The target was a DUF4332 domain-containing protein from Verrucomicrobiota.

Target sequence: MLFFMAEKKKVDYAALESPFMRIPRMNVRAARALLDLGFKEVYQLRGRDPDSIFSDLKKIKKNPSADILNFIKIAVDFAESGDNF

Starting nanobody, numbered sequentially along the chain: QVQLVESGGGMVQPGGSLRLSCAASGFTSDDYHSSWVRRAPGKGPEWVSYIDSDDGFTLYADSVKGRFTISRDNAKNTLYLQMNSLKPEDTALYYCARRKFKPKIKKYWGQGTQVTVSS

Computed backbone of the complex, before any changes:
Amino acid sequence: MLFFMAEKKKVDYAALESPFMRIPRMNVRAARALLDLGFKEVYQLRGRDPDSIFSDLKKIKKNPSADILNFIKIAVDFAESGDNF
Amino acid sequence: QVQLVESGGGMVQPGGSLRLSCAASGFTSDDYHSSWVRRAPGKGPEWVSYIDSDDGFTLYADSVKGRFTISRDNAKNTLYLQMNSLKPEDTALYYCARRKFKPKIKKYWGQGTQVTVSS
Repeated sequence: MLFFMAEKKKVDYAALESPFMRIPRMNVRAARALLDLGFKEVYQLRGRDPDSIFSDLKKIKKNPSADILNFIKIAVDFAESGDNF
Repeated sequence: QVQLVESGGGMVQPGGSLRLSCAASGFTSDDYHSSWVRRAPGKGPEWVSYIDSDDGFTLYADSVKGRFTISRDNAKNTLYLQMNSLKPEDTALYYCARRKFKPKIKKYWGQGTQVTVSS
């Protein structure tokens, strides 16, 4: 009974291997979104407004899931935590 | 004007518990996202936990999930980290942080409180 499994989605290796997947509990769809927006490294998220990032995502994706915003918030918080204390 | 002061650190044996507090003063709004970050000897900062200002969404690093609980008391303007089942690898200087991005980017850190887990 594998014929209905033949349509399983392609694995997004670029997103899975991205630096964003080092962020705790990161969702691969959120990592893909950050790559699509042109982010390449975690440090580039420092000082960014998560709502602004999500707004930019809406300009390039139809109806992005609201849970991606939560992952963007976490990603920015994680990036900011690398600042000197 | 604004200040974050961590407390509740100390020395504890493996398996023990501690409750960290982060008292905030001078803040004029409640729209800051809050987090705990720790720095172990010889290591860089490690993000530990997060609580969202809008909906209270919480998230934990895998290394502490199930053992640590972040919470807040808005009436006391205080953030907490309940740490249970402590391990030697939890030894670190623990900082609380507050961040908001609107209308202007602001971020604040406390001075840290030391947690030492050893026999």

All structures and outcomes here were predicted by computation, and none was checked by experiment.

## Candidate 1

Summary for Asp54 to Lys and Phe101 to Trp in the binder: a large predicted improvement. The starting design had no reliable pose, whereas Trp101 in CDR3 now lay against the target's Pro50, Lys73, Val76 and Asp77. Lys54 in CDR2 only grazed target Lys73. Either the broader ring or the removal of an acid could have helped, since the swaps came together. This candidate became the parent.

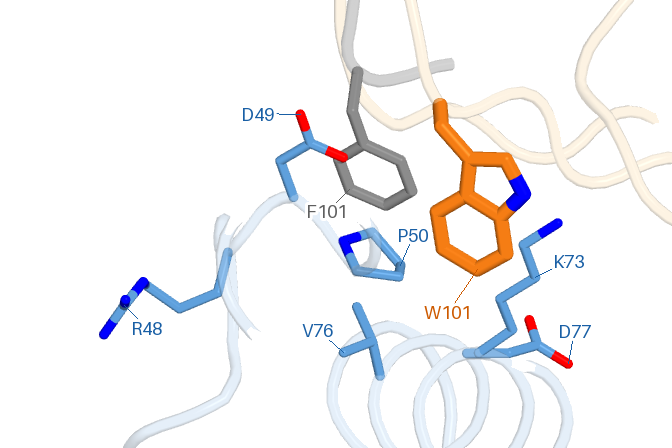
Phe101 to Trp, with the old side chain gray, the new one orange, and target residues including Pro50, Lys73 and Val76 blue. These views use one predicted model apiece and draw its polar contacts as dashes; only those that persist from model to model count as bonds in the text.

## Candidate 2

Provided Lys54 to Asp, Asp55 to Asn and Ile105 to Lys were present, the binder's hold was predicted to loosen greatly. No dependable pose emerged, and the parent was kept. Its Ile105, in CDR3, had rested against target Gly47, Arg48 and Glu80. Lysine may have suited that surface poorly, although restoring the acid at position 54 could also have been responsible.

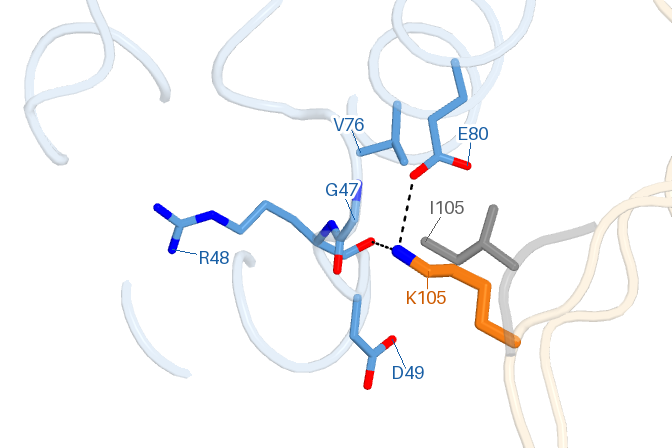
Ile105 to Lys beside target Gly47, Arg48 and Glu80.

## Candidate 3

Per the model, Tyr50 to Gln, Arg99 to Tyr and Trp101 to Tyr probably impaired recognition of the target. In CDR2, Gln50 scarcely reached target Ile74, which tyrosine had covered. In CDR3, Tyr99 preserved a hydrogen bond to the backbone of target Asp77 but, being uncharged, could not replace arginine's salt bridge. Tyr101 gave up target Val76 and Asp77, and framework contacts with target Arg25 were also lost. The parent stayed.

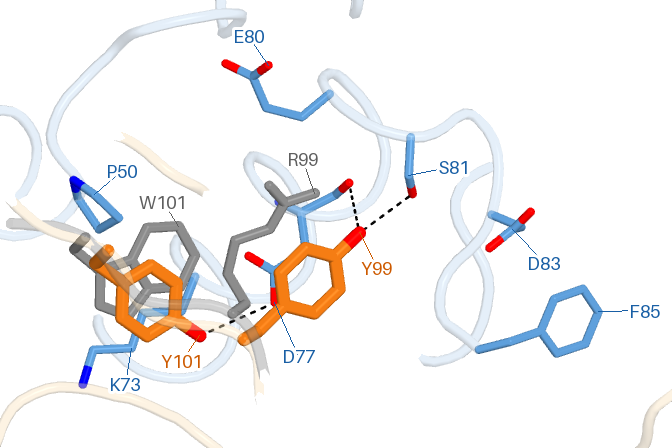
Arg99 to Tyr and Trp101 to Tyr near target Pro50, Lys73, Asp77 and Glu80.

## Candidate 4

Once Leu59 to Phe and Arg99 to Asp were in the sequence, predicted affinity was much lower. The binder could not be placed reliably. Leu59 in CDR2 had only brushed the target, whereas Arg99 had lain against target Asp77 and Glu80. Repulsion between Asp99 and those acids was a plausible cause, though the bulkier Phe59 may have contributed. Neither swap was kept.

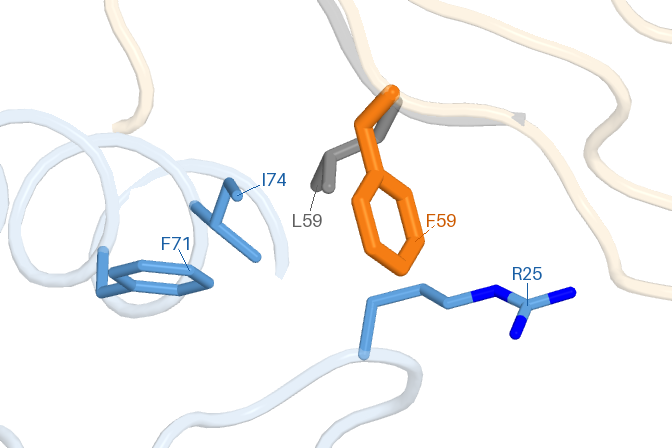
Leu59 to Phe, laid onto the parent's pose, near target Arg25, Phe71 and Ile74.

## Candidate 5

Two swaps were made to the binder: Phe57 to Ser and Arg99 to His. The predicted outcome for binding was a steep decline, without a trustworthy pose. Serine was probably too small to replace the CDR2 ring that had covered target Asn70 and Phe71. Histidine, shorter than arginine and mostly neutral, was a poor prospect for a salt bridge to target Asp77. Both were discarded.

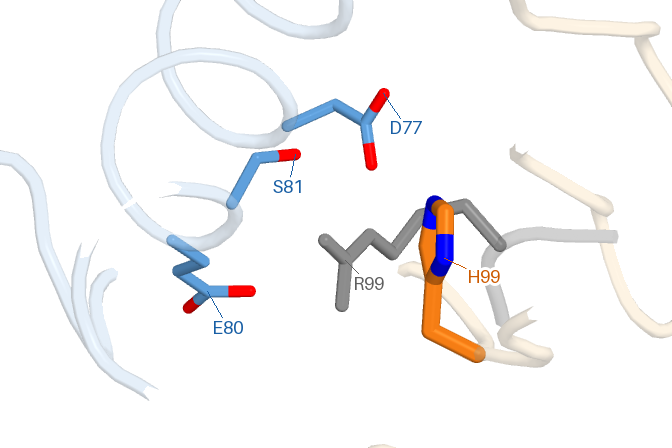
Arg99 to His beside target Asp77, Glu80 and Ser81.

## Candidate 6

In silico, Asp52 to Leu, Asp55 to Gly and Ile105 to Arg lowered the expected affinity. In CDR2, Leu52 exchanged a salt bridge with target Lys73 for contact with target Asn70, while Gly55 lost its hydrogen bond to that asparagine. Arg105 paired with target Glu80 but left Arg48. The new charge pairing apparently did not repay these losses, and the parent stood.

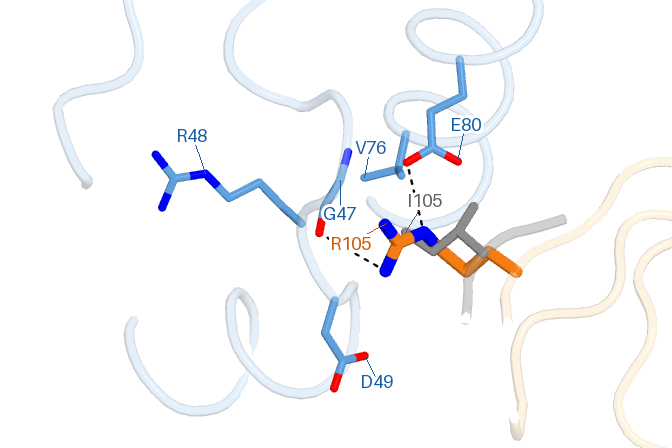
Ile105 to Arg near target Gly47, Arg48 and Glu80.

## Candidate 7

Summary for Asp31 to Arg, His33 to Leu and Asp55 to Asn: a large gain in predicted binding. In CDR1, Asp31 had paired with target Lys73 but sat near the like charge of target Asp51, with which Arg31 now formed a salt bridge. Leu33 gave up histidine's hydrogen bond to target Asp77 and settled against Lys73 and Ile74, whose hydrocarbon portions suit leucine. Binder Tyr50 took over hydrogen bonding to that aspartate, and Asn55 maintained the bond to target Asn70. No single swap could be credited, and all three entered the new parent.

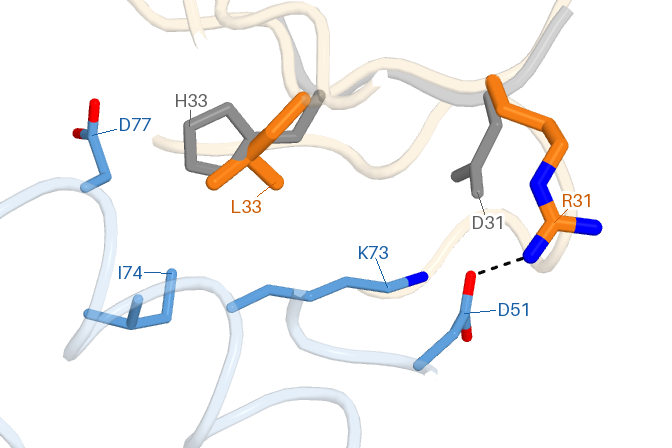
His33 to Leu and Asp31 to Arg among target Asp51, Lys73, Ile74 and Asp77.

## Candidate 8

With Arg31 to Asp, Lys100 to Asp and Trp101 to Phe present, the binder's hold was predicted to tighten. Asp31 regained its salt bridge to target Lys73, and binder Lys102 took over the pairing with target Asp51. Phe101 covered target Pro50, Lys73 and Val76 as tryptophan had, while position 100 made no lasting contact before or after. This candidate became the parent, showing that neither Arg31 nor Trp101 was essential in this background.

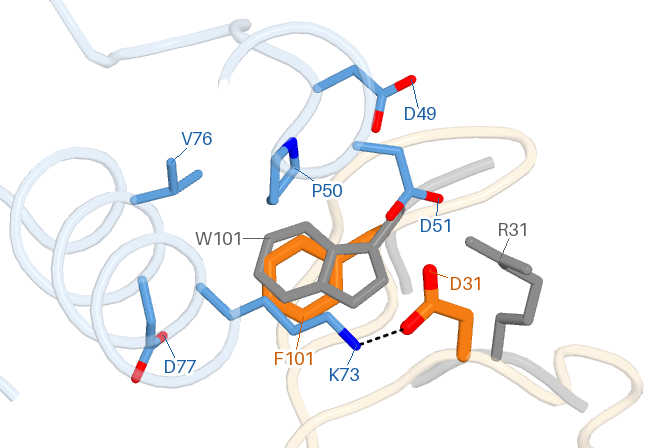
Trp101 to Phe and Arg31 to Asp near target Pro50, Asp51, Lys73 and Val76.

## Candidate 9

Per the model, Asn55 to Gly, Thr58 to Ile and Ile105 to Arg probably impaired recognition severely. Gly55 lost the hydrogen bond to target Asn70, and binder Asp52 lost its polar links to target Asn70 and Lys73, perhaps because glycine loosened the loop. Arg105 bonded to target Glu80 and the Gly47 backbone but no longer lay against Arg48 or Val76. Position 58 stayed clear of the target. The parent was retained.

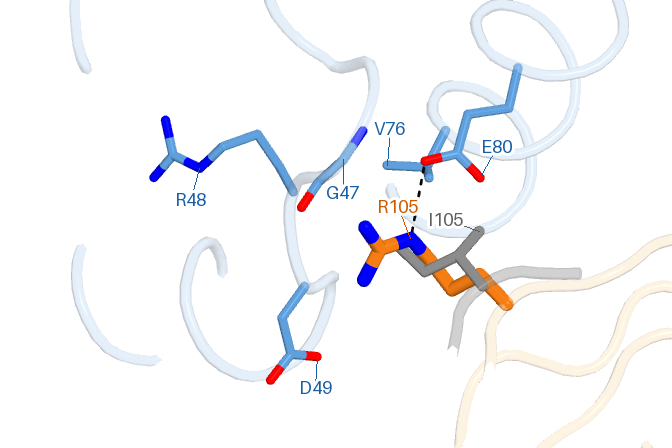
Ile105 to Arg among target Gly47, Arg48, Val76 and Glu80.

## Candidate 10

Once Asp52 to Leu, Lys54 to Gly and Lys104 to Tyr were in place, computed affinity was lower. Leu52 touched target Asn70 and Lys73 but could supply neither the hydrogen bond nor the salt bridge of aspartate. Positions 54 and 104 had little or no contact to lose, so the missing polar links offered the simplest explanation. The swaps were dropped.

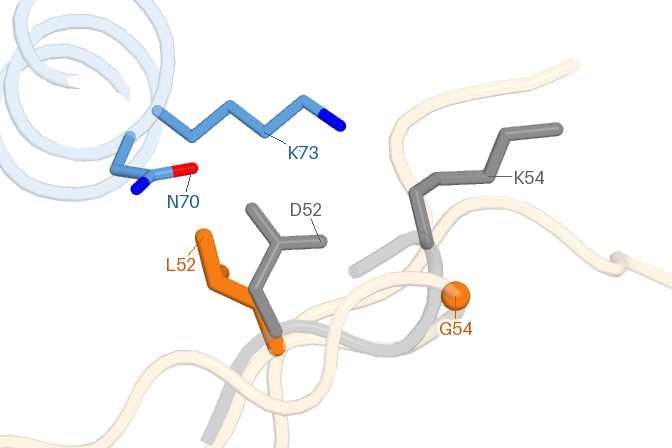
Asp52 to Leu and Lys54 to Gly beside target Asn70 and Lys73.

## Candidate 11

Three swaps were made in CDR2: Tyr50 to Gln, Asn55 to Tyr and Phe57 to Gly. Predicted binding declined sharply, and no credible pose remained. In the parent, Tyr50 had engaged target Ile74, Asp77 and Phe85, while Asn55 and Phe57 had met target Asn70. Removing both aromatic rings and enlarging a small hydrogen-bonding side chain probably spoiled this fit. The parent was unchanged.

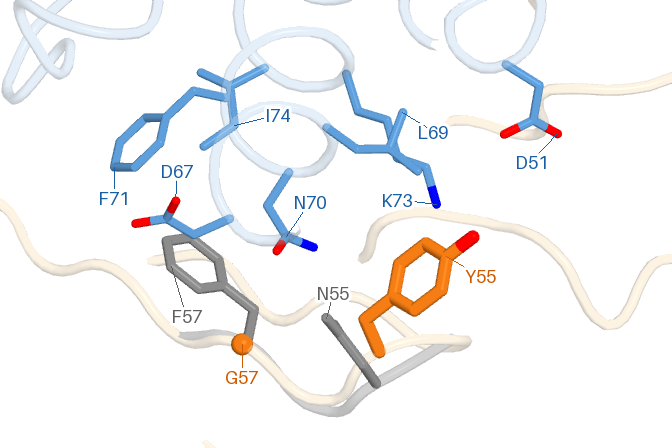
Asn55 to Tyr and Phe57 to Gly, laid onto the parent's pose, near target Asn70 and Phe71.

## Candidate 12

In silico, Phe57 to Asn and Ile105 to Glu greatly lowered the expected affinity. The binder adopted a different pose, in which neither new residue kept contact with the target. Both swaps replaced hydrophobic surface with polar groups, and in the old pose Glu105 would probably have faced the like charge of target Glu80. Neither was carried forward.

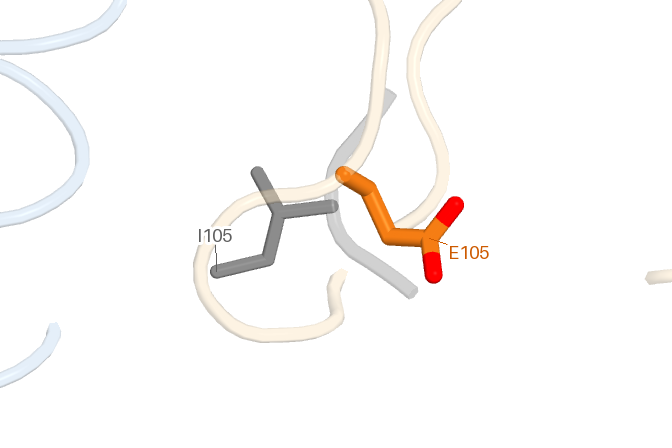
Ile105 to Glu, with the parent laid onto the new pose and no target residue near enough to draw.

## Candidate 13

Summary for Asp31 to Phe, Leu33 to Arg and Phe101 to Ile: a major predicted setback. The pose shifted, and Phe31 lost the salt bridge to target Lys73. Arg33 paired with target Asp77 but brought a positive charge close to that lysine. Ile101 merely skimmed target Asp77, leaving the surface that the flat ring had covered. The parent was kept.

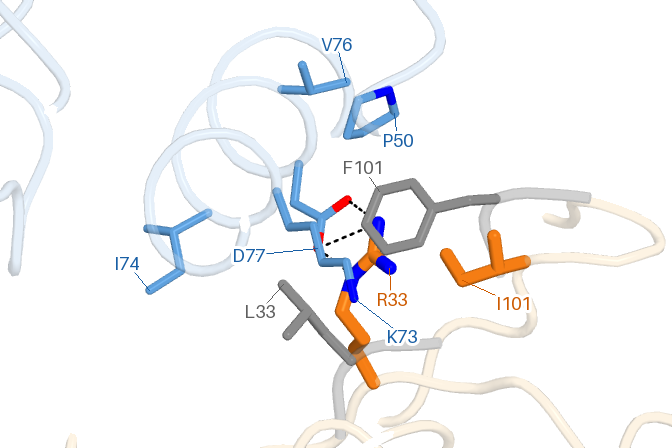
Leu33 to Arg and Phe101 to Ile near target Pro50, Lys73 and Asp77.

## Candidate 14

Provided Phe101 to Gln and Ile105 to His were present, the modelled hold loosened greatly. Gln101 retained target Lys73 but lost Pro50 and Val76, and His105 made only glancing contact with target Glu80. Both parent residues had met target Val76, suggesting a shared hydrophobic patch that polar replacements covered poorly. Both swaps were set aside.

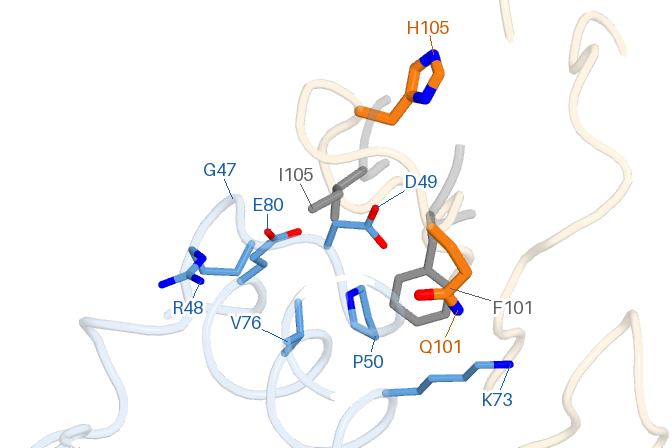
Ile105 to His and Phe101 to Gln around target Pro50, Lys73, Val76 and Glu80.

## Candidate 15

Per the model, Lys54 to Gly, Phe101 to Tyr and Ile105 to Gly probably weakened recognition. Tyr101 kept the ring's contacts and added hydrogen bonds to the target backbone at Lys73 and Asp77, while Gly54 gave up only a marginal contact. Gly105 lost all the packing that isoleucine had supplied, making it the likeliest cause. The parent stayed.

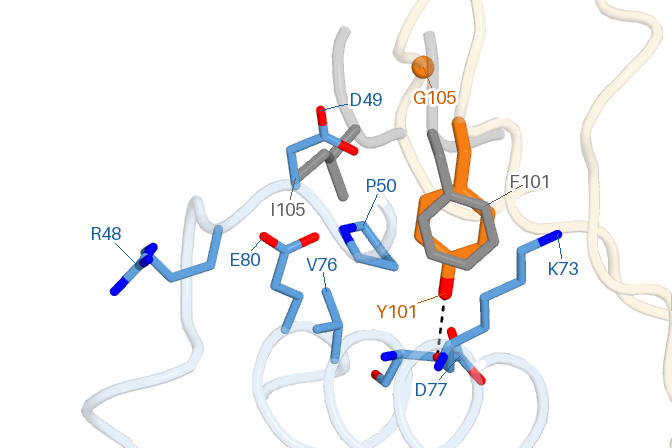
Phe101 to Tyr and Ile105 to Gly near target Arg48, Pro50, Lys73 and Val76.

## Candidate 16

Once Asn55 to Asp, Lys102 to Gly and Ile105 to Gly were in the sequence, predicted affinity was far lower. The pose changed, and none of the new residues held a stable contact. Lys102 in CDR3 had formed salt bridges with target Asp49 and Asp51, so its removal probably compounded the loss of packing at position 105. None of these swaps was kept.

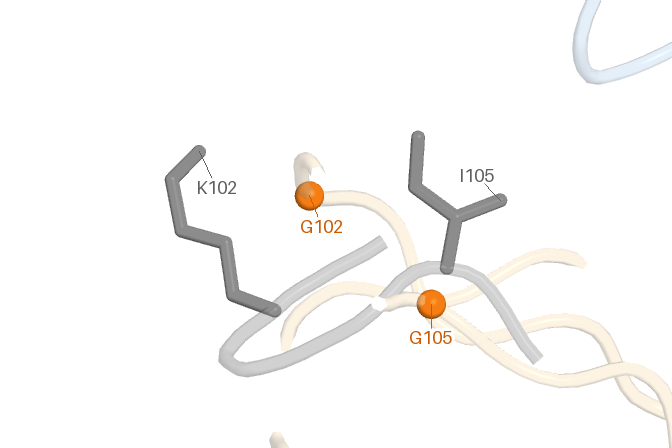
Ile105 to Gly and Lys102 to Gly, with the parent laid onto the new pose and no target residue within drawing range.

## Candidate 17

The binder received Phe57 to Asn and Arg99 to Lys. The outcome was a large decline in predicted binding, with no reliable pose. Lysine preserved the charge but lacked the reach and branched hydrogen-bonding group of arginine, which had engaged target Asp77, Glu80 and Ser81. Because the Phe57 ring was removed too, lysine could not be judged alone. The parent was retained.

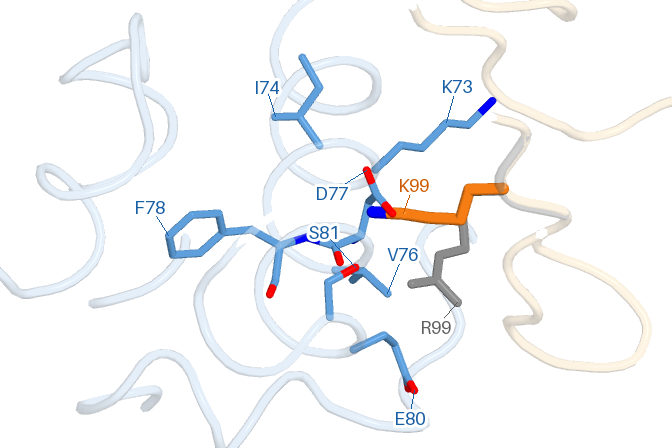
Arg99 to Lys, laid onto the parent's pose, near target Asp77, Glu80 and Ser81.

## What the predictions favored

Candidate 8 was the best design, with a confidently modelled interface and far better predicted binding than the start. Its net swaps were His33 to Leu, Asp54 to Lys, Asp55 to Asn and Lys100 to Asp.

Final sequence: QVQLVESGGGMVQPGGSLRLSCAASGFTSDDYLSSWVRRAPGKGPEWVSYIDSKNGFTLYADSVKGRFTISRDNAKNTLYLQMNSLKPEDTALYYCARRDFKPKIKKYWGQGTQVTVSS

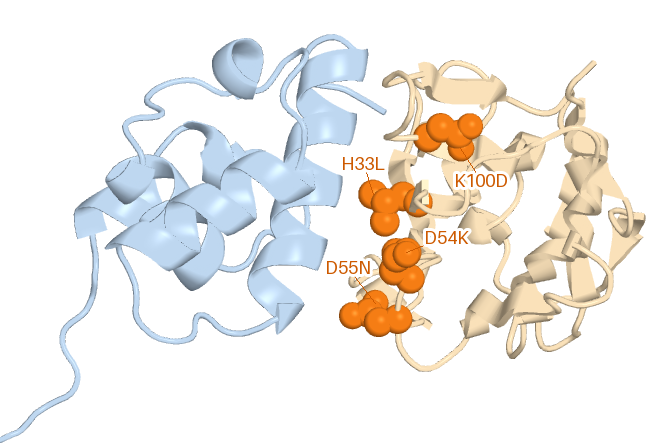
The final complex, with the target pale blue, the binder pale orange and side chains differing from the start as orange spheres.

The predictions favored hydrophobic cover along the target's helical face. Binder Phe57 met target Phe71, binder Leu33 and Tyr50 met target Ile74, and the binder's aromatic Phe101 and branched Ile105 shared target Val76. In the framework, Trp47 and Trp109 added contact with target Phe85.

Around this surface, they favored matched polar partners: binder acids at 31 and 52 for target Lys73, a small hydrogen-bonding side chain at 55 for target Asn70, arginine at 99 for target Asp77, and lysine at 102 for target Asp49 and Asp51.

They disfavored removing the ring at binder positions 50, 57 or 101, replacing Arg99, placing leucine at 52 or glycine at 55, and putting glycine or a polar or charged residue at 105, even where it gained a salt bridge. Because the swaps came in groups, each preference remained an inference.